Side-chain replacements in a minibinder directed at a bacterial DUF3291 protein

The target was a bacterial DUF3291 domain-containing protein with the sequence: MTGFHLAQVNVGRLVAPRDSPRVADFVGQLDELNALADRSPGFVWRLVDDGTVDAEAAAVHPRVADERFLINASVWESAEALWEYTYRSDHLRVLSRRREWFERPDGPHQAMWWVPAGHRPSVTEVMDRLARIRDHGPGPDAFTFRDRHPAPVPPRLRPRPRSRTERVRRLVR

The starting design was a 79-residue minibinder with the sequence: DEDDEELIEEIEEKLEEFENNEDKTLEDLFDFLDELVWRVPDKNEEYDKLLQRFMKVLYKVFKKEEKEEKEEEEKKEKE

A model of the two together, with the target as the first chain:
Amino acid sequence: MTGFHLAQVNVGRLVAPRDSPRVADFVGQLDELNALADRSPGFVWRLVDDGTVDAEAAAVHPRVADERFLINASVWESAEALWEYTYRSDHLRVLSRRREWFERPDGPHQAMWWVPAGHRPSVTEVMDRLARIRDHGPGPDAFTFRDRHPAPVPPRLRPRPRSRTERVRRLVR
Amino acid sequence: DEDDEELIEEIEEKLEEFENNEDKTLEDLFDFLDELVWRVPDKNEEYDKLLQRFMKVLYKVFKKEEKEEKEEEEKKEKE
Repeated sequence: MTGFHLAQVNVGRLVAPRDSPRVADFVGQLDELNALADRSPGFVWRLVDDGTVDAEAAAVHPRVADERFLINASVWESAEALWEYTYRSDHLRVLSRRREWFERPDGPHQAMWWVPAGHRPSVTEVMDRLARIRDHGPGPDAFTFRDRHPAPVPPRLRPRPRSRTERVRRLVR
Repeated sequence: DEDDEELIEEIEEKLEEFENNEDKTLEDLFDFLDELVWRVPDKNEEYDKLLQRFMKVLYKVFKKEEKEEKEEEEKKEKE
């Protein structure tokens, strides 16, 4: 497989702990939102929250250990596929109520980037991409729908040089 | 509620500017979306209708840009 897929991350900090009534309406919708993504045209993969903290990611990105900090990450076949899930689907109700459940971001909270088909981003990778936008602004390696960038040209397959260790005929006996 | 009515009226006026102005970019539209999501405190039926109307504009601009990109790619391939 030689193509590219579009990875995305969206982060937010809940206004209260996940078990608080203040965010219960949002938390109660997570299974439905994930199921919607799973059946959306062009969906490839999503990061599953299993309730554990990724310690390696947290060592580099301390917000990962924050219990109110949520990471939504997924991979899509195209920008259109991601758009159709994000903005035309029924989850506009979540968007319209986002202020009720999340603190207003104080920096970049969304990022997109192209990955080789089959690649599954780690928590560290998605947080690194957000950091790139924060530190350098959007560009080809981390962007948003505000200013999209095309998929990279796939690397050409380079012929492997023949090994110079090939079998030189040795005198046997 | 008078403050809410003024805010809704301000939002509708800006939305009409987007609907009538083909020079606006996705960046302009997403800046406005951020105002809708974070500035408006008491969401209601009027807000929901304005949000839906804005999302139609946003989608139209997205599809226009996507079509232009595909047409440019096709021209390059034919050359």

The site combined a helical stretch of the target, which presented W83, Y87, L92 and L95 beside the charged E80, E84 and R88, with loops carrying F102 to P105 and F145 to R148. From its second helix, the starting binder set F30 against target W83, Y87, F145 and R146, and W38 against target R98, R99 and F102 to P105. Its third helix supplied L51, M55, L58, Y59 and F62, followed by several charged residues.

All structures and effects on binding were computational predictions rather than measurements. Each variant was made from the best design at that point, called the parent. Replacements were always in the binder.

Checked in silico, L33→Y with F62→Y looked like a downgrade. Position 33, in the second helix, had grazed target L95 and still made only glancing contacts as tyrosine. Y62 kept the packing on target W83, F145 and R148 but lost E80, and binder Y59 lost its hydrogen bond to target E84. The added hydroxyl may have suited this partly aromatic pocket poorly, although the two replacements were not separated.

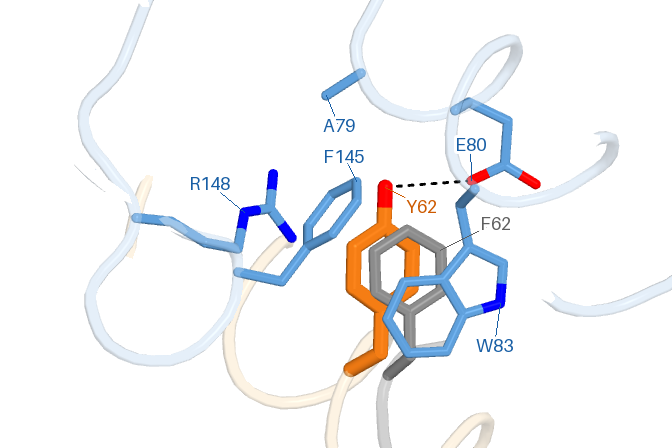
F62→Y beside target E80, W83, F145 and R148, with the old side chain in gray, the new one in orange and target residues in blue. Each close-up shows one of several predicted models, with close polar atoms joined by dashes; the discussion ignores those that don't recur across predictions.

Introduced into the parent, K43→E and L58→W produced a large loss in predicted binding. Binder K43, in the loop between the interface helices, had brushed target S96, while L58 had rested on target W83. The variant could not be placed reliably on the target. One possible reason was that tryptophan needed more room than was available beside W83.

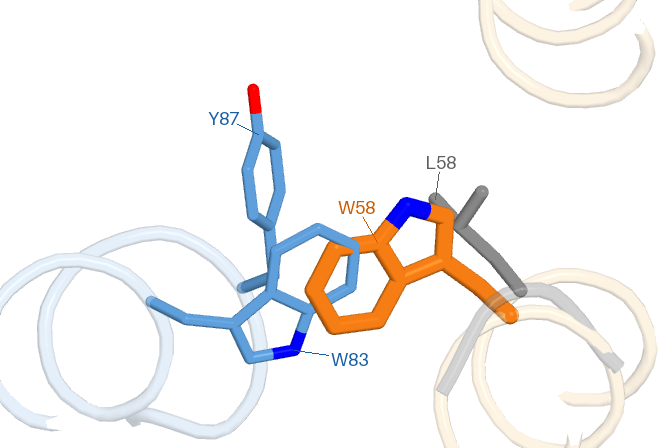
L58→W near target W83 and Y87, with the variant laid onto the parent's pose.

For the variant with L26→P and D34→N, predicted affinity fell sharply. Both positions lay in the second helix, L26 just reaching target F145 and R146, and D34 just reaching target R104. No dependable bound structure emerged. Such light contacts hardly explained the loss, but proline could have distorted the helix, and asparagine removed a negative charge near target arginines.

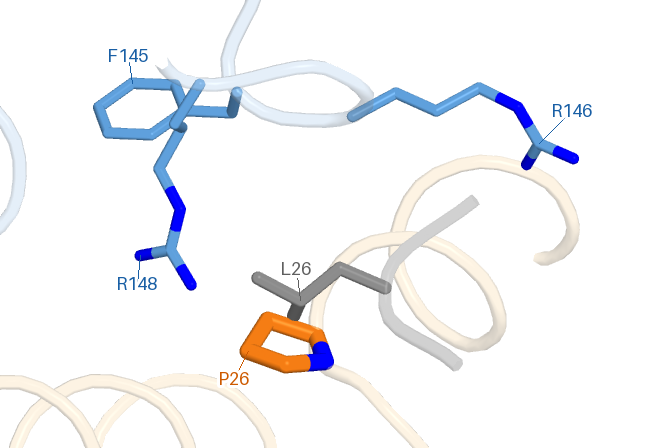
L26→P near target F145, R146 and R148.

The combination of K43→G, Y59→F and E66→D was a predicted loss for binding. G43 made no persistent contact. F59 stayed on target W83 and exchanged R88 for Y87, but lacked the hydroxyl that had bonded to E84. D66 gained a salt bridge to target R148 while remaining near the like-charged E80. Lost polarity at position 59 or a more flexible loop may have outweighed that bridge.

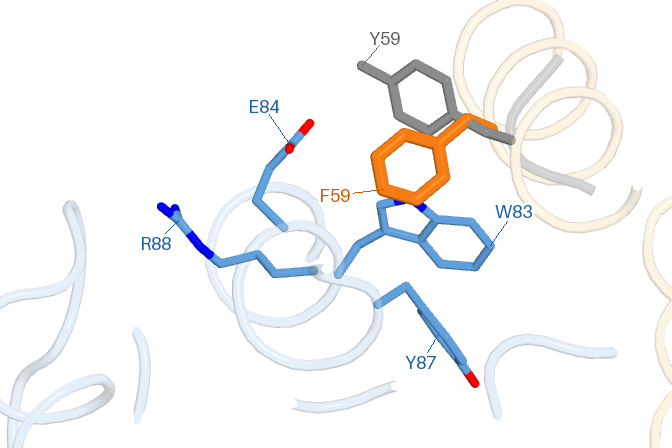
Y59→F among target W83, E84, Y87 and R88.

The computed affinity conferred by F30→I, D31→N and K43→R trailed far behind that of the parent. These removed the ring lying among target W83, Y87 and F145 and the charge paired with target R146, while keeping the loop residue positive. The binding arrangement became uncertain, plausibly because adjacent hydrophobic and ionic contacts were weakened together.

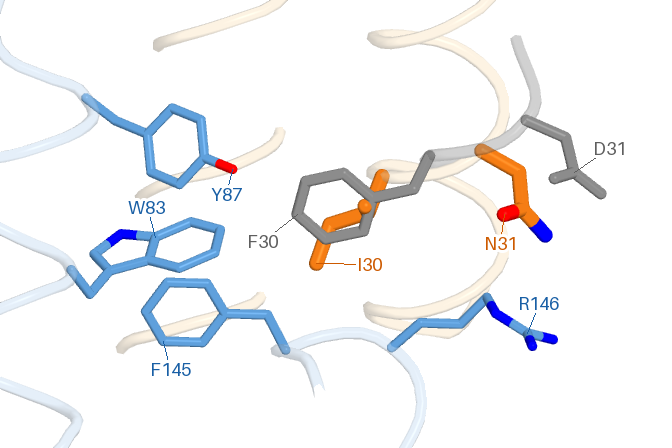
F30→I and D31→N beside target W83, Y87, F145 and R146.

Relative to the parent, V37→A, K43→R and F62→Y made the design a poorer predicted binder. Alanine only skimmed target L95 and R98, where valine had packed, and R43 found no stable partner. Y62 again lost target E80, and binder Y59 lost target E84 and R88. New contacts from binder L51 to target L92 and from binder E65 to target R148 evidently did not compensate.

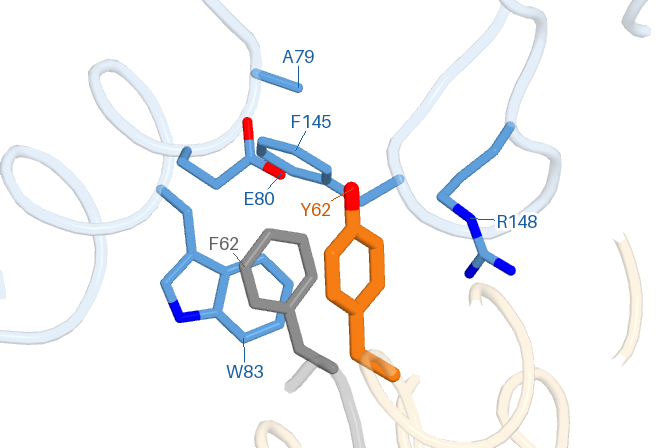
F62→Y among target A79, E80, W83, F145 and R148.

Evaluated computationally, D34→Q with L58→W looked like a severe downgrade. Binder D34 had only a marginal contact with target R104, whereas L58 sat directly against target W83. As with the earlier W58 variant, no trustworthy complex was obtained. This strengthened the case for crowding at position 58, but both variants that neutralized D34 had also fared very badly, so the cause remained ambiguous.

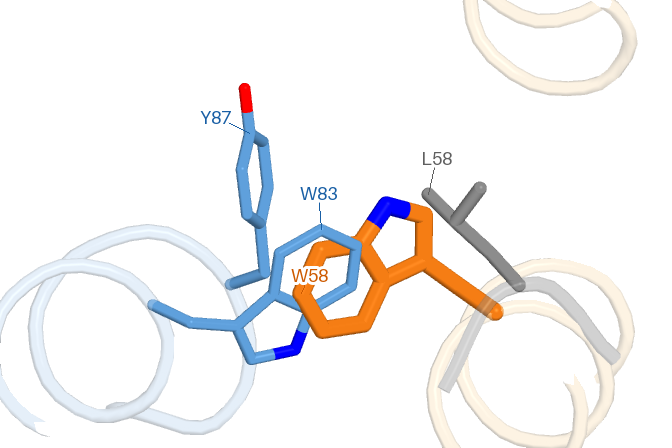
L58→W beside target W83 and Y87, with the variant superimposed on the parent's pose.

Introduced into the parent, Q52→Y and Y59→T produced no appreciable change in predicted binding. In the third helix, Y52 packed against target L92, which glutamine had scarcely reached. T59 gave up target E84 and R88 but stayed against W83 and hydrogen-bonded to it. Gains and losses may have cancelled, and an aromatic ring at position 59 appeared dispensable in this setting. The parent was kept.

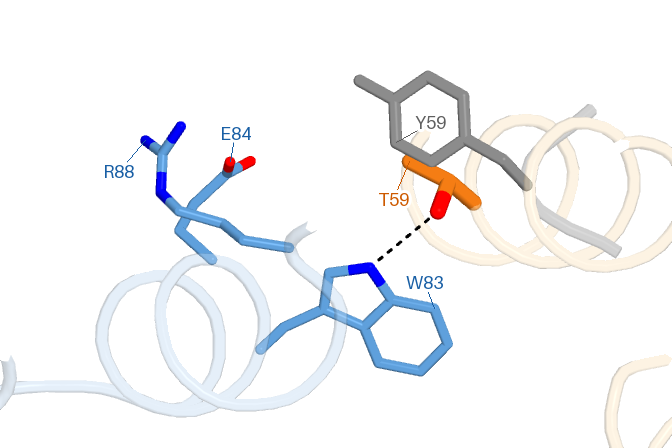
Y59→T beside target W83, E84 and R88.

For the variant with L51→F and E73→V, predicted affinity rose. Binder L51 had lain against target S96, and the larger phenylalanine also reached L92. Position 73, far along the third helix, had no persistent contact before or after, and binder Y59 lost its hydrogen bond to target E84. Better coverage of the target leucine was the most visible explanation, though it was not isolated. Both replacements were carried forward.

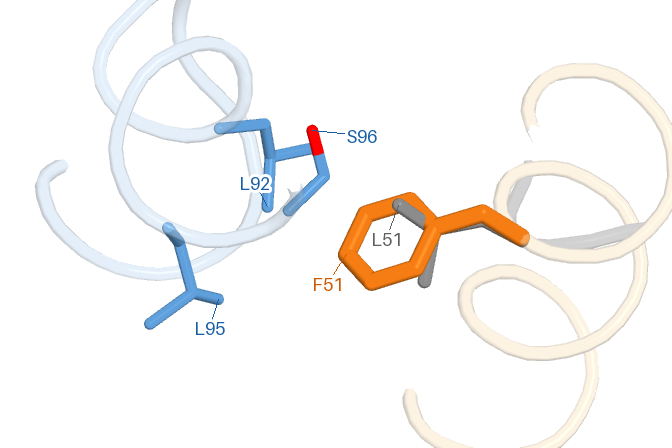
L51→F near target L92, L95 and S96.

Together, F30→I, K43→R and F51→I were a large predicted loss for binding. In the new parent, F30 occupied the target's aromatic cluster, K43 lay against target R97 and E100, and F51 covered target L92 and S96. The variant had no well-defined placement, suggesting that isoleucine was a poor substitute for one or both rings.

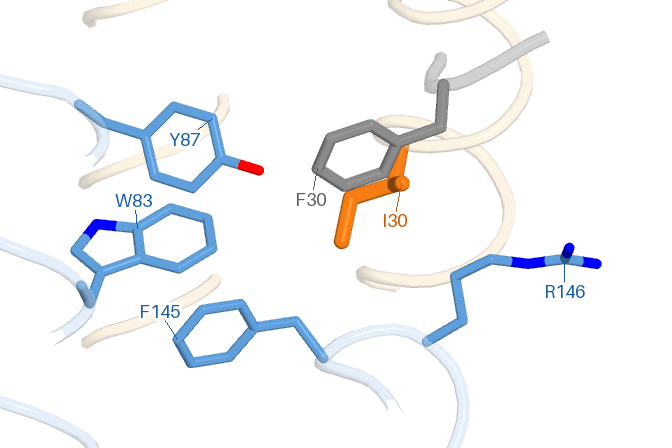
F30→I among target W83, Y87, F145 and R146.

The modelled affinity conferred by Q52→Y and E66→M roughly equalled that of the parent. Y52 again settled on target L92, and M66 removed a negative charge near target E80 while only brushing R148. Elsewhere, binder D42 gained a salt bridge to target R99 as binder R39 lost its backbone hydrogen bond there. The mostly favorable-looking changes did not explain the level result, and neither replacement was retained.

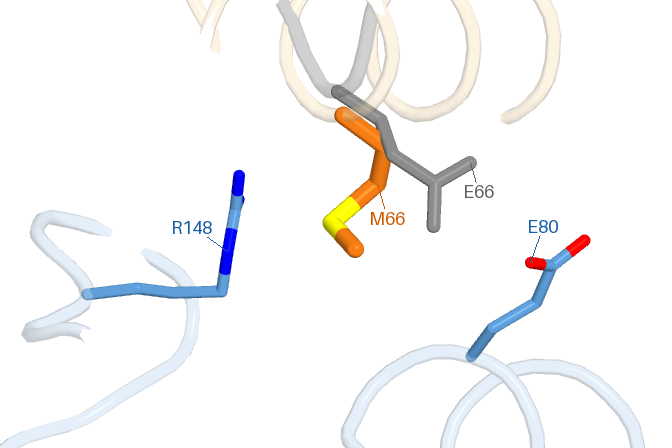
E66→M near target E80 and R148.

Relative to the parent, L58→M, Y59→D and E69→M made the design a better predicted binder. The flexible M58 preserved the contact with target W83. D59 hydrogen-bonded to target W83 and formed a salt bridge with R88, despite the nearby negative E84. M69 exchanged a salt bridge to target R148 for packing along R148, H149 and P150, and binder E65 took over the charge pairing. Both the new polar contacts and the extended packing could have contributed, and all three replacements entered the parent.

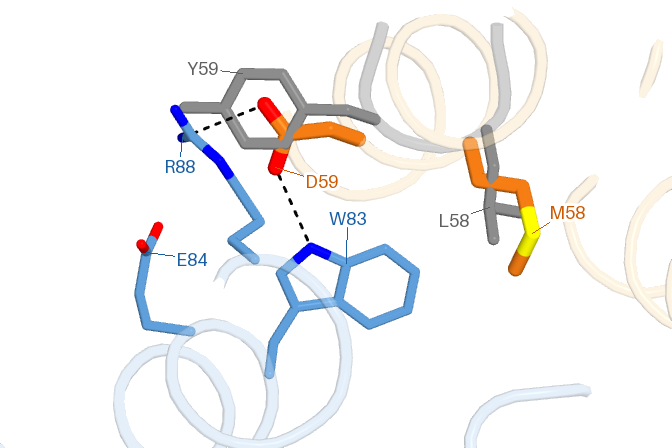
Y59→D and L58→M beside target W83, E84 and R88.

Checked in silico, F51→H with the reversion D59→Y looked like a step down. The more polar histidine kept target L92 but lost L95 and S96. Tyrosine recovered its hydrogen bond to target E84 at the cost of the W83 hydrogen bond and the R88 salt bridge. This supported the value of F51, D59 or both.

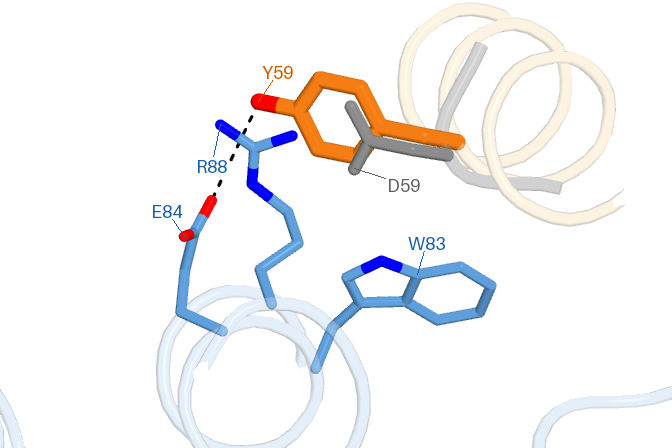
D59→Y among target W83, E84 and R88.

Introduced into the parent, F30→V and V40→I produced a loss in computed binding. V30 retained target R146 but no longer packed against W83, Y87 or F145, while loop position 40 stayed in faint contact with target R99. Binder E27 gained a salt bridge to target R146, and binder M58 reached target Y87, apparently without making up the difference.

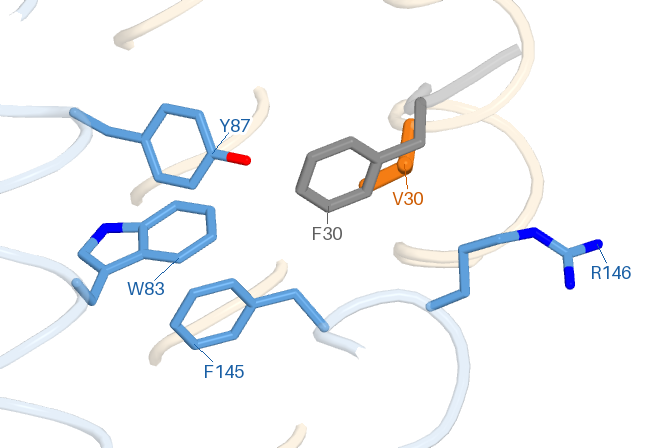
F30→V near target W83, Y87, F145 and R146.

For the variant with E27→A, F30→L and D48→N, predicted affinity stayed about level. L30 kept target F145 and R146, A27 packed against R146, and N48 gave up a salt bridge to target R97. Binder L33 and M58 now met target Y87, which position 30 had released along with W83. Leucine may have been tolerated because it suits a helix better than the β-branched valine and isoleucine, although the accompanying replacements differed. The parent was unchanged.

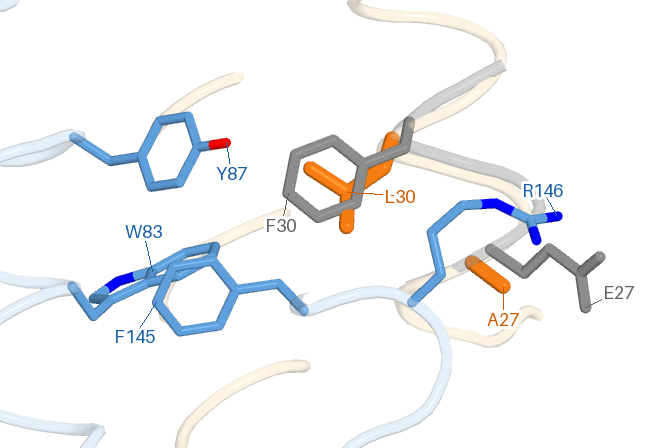
F30→L and E27→A beside target W83, Y87, F145 and R146.

The set L26→Q, E27→D and M55→S was a large predicted loss for binding. Q26 still lay on target W83, and D27 gained a salt bridge and a backbone hydrogen bond to target R146. S55 bonded to the backbone of target Y87 but lost methionine's packing on Y87 and L92, and binder W38 lost target F102. The new polar bonds probably could not replace nonpolar coverage at position 55, position 26 or both.

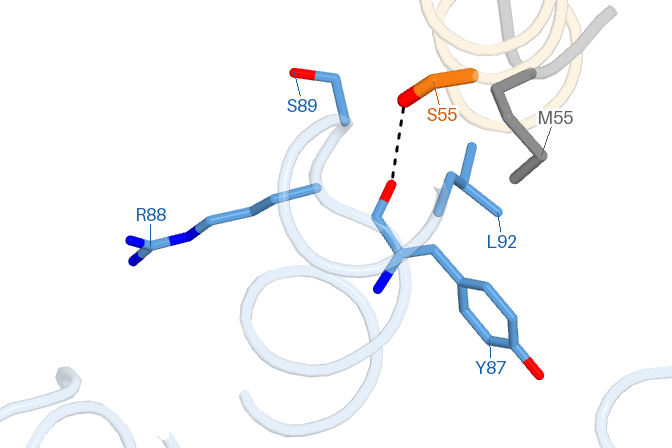
M55→S near target Y87, R88, S89 and L92.

The predicted affinity conferred by V37→I and R39→D exceeded that of the parent. Near the end of the second helix, V37 had by this stage been only lightly touching target L95, and the larger isoleucine packed against it. D39 exchanged a backbone hydrogen bond to target R99 for a salt bridge with R104. Closer packing and a charge complementary to this arginine-rich edge were both plausible contributors, and both replacements were kept.

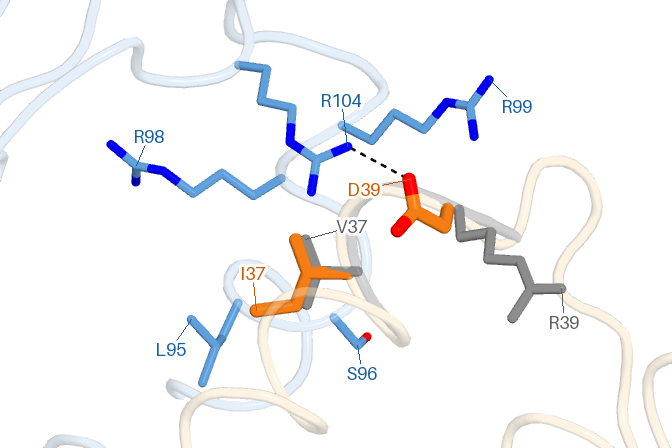
V37→I and R39→D beside target L95, R98, R99 and R104.

This variant was the best design overall, with a confidently modelled interface and predicted binding far better than that of the start. It carried V37→I, R39→D, L51→F, L58→M, Y59→D, E69→M and E73→V, giving the sequence: DEDDEELIEEIEEKLEEFENNEDKTLEDLFDFLDELIWDVPDKNEEYDKLFQRFMKVMDKVFKKEEKEMKEEVEKKEKE

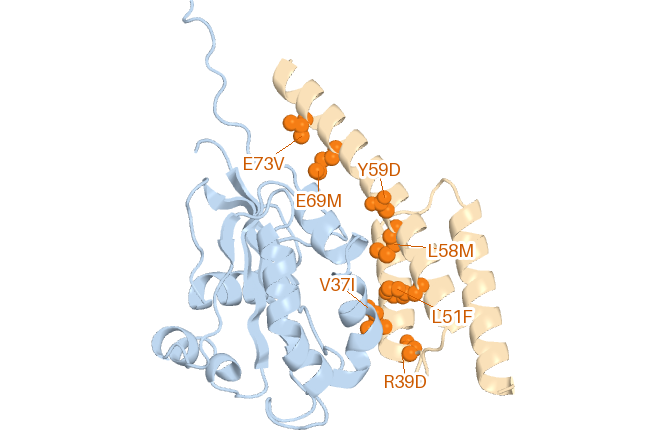
The final complex, with the target in pale blue, the binder in pale orange and side chains that differ from the start as orange spheres.

Taken together, the predictions favored a hydrophobic center over target W83, Y87 and F145, built from binder L26, F30, M55, M58 and F62. Phenylalanine or leucine served at position 30, and leucine or methionine at 58. Binder I37 and F51 extended this surface to target L95 and S96. W38, which was never varied, lay across target R98, R99 and the following loop, while M69 and V73 both met target P150 in the final model. Around this center, the predictions favored acidic side chains facing target arginines: D31 and D34 with R146, D39 with R104, D59 with R88, and E65 and E66 with R148.

The predictions disfavored designs with β-branched residues at position 30, tryptophan at 58, tyrosine at 62, proline at 26, neutral amides at 31 or 34, or smaller or more polar side chains at 37, 51 and 55. Because every variant combined several replacements, these preferences remained inferences about the individual positions.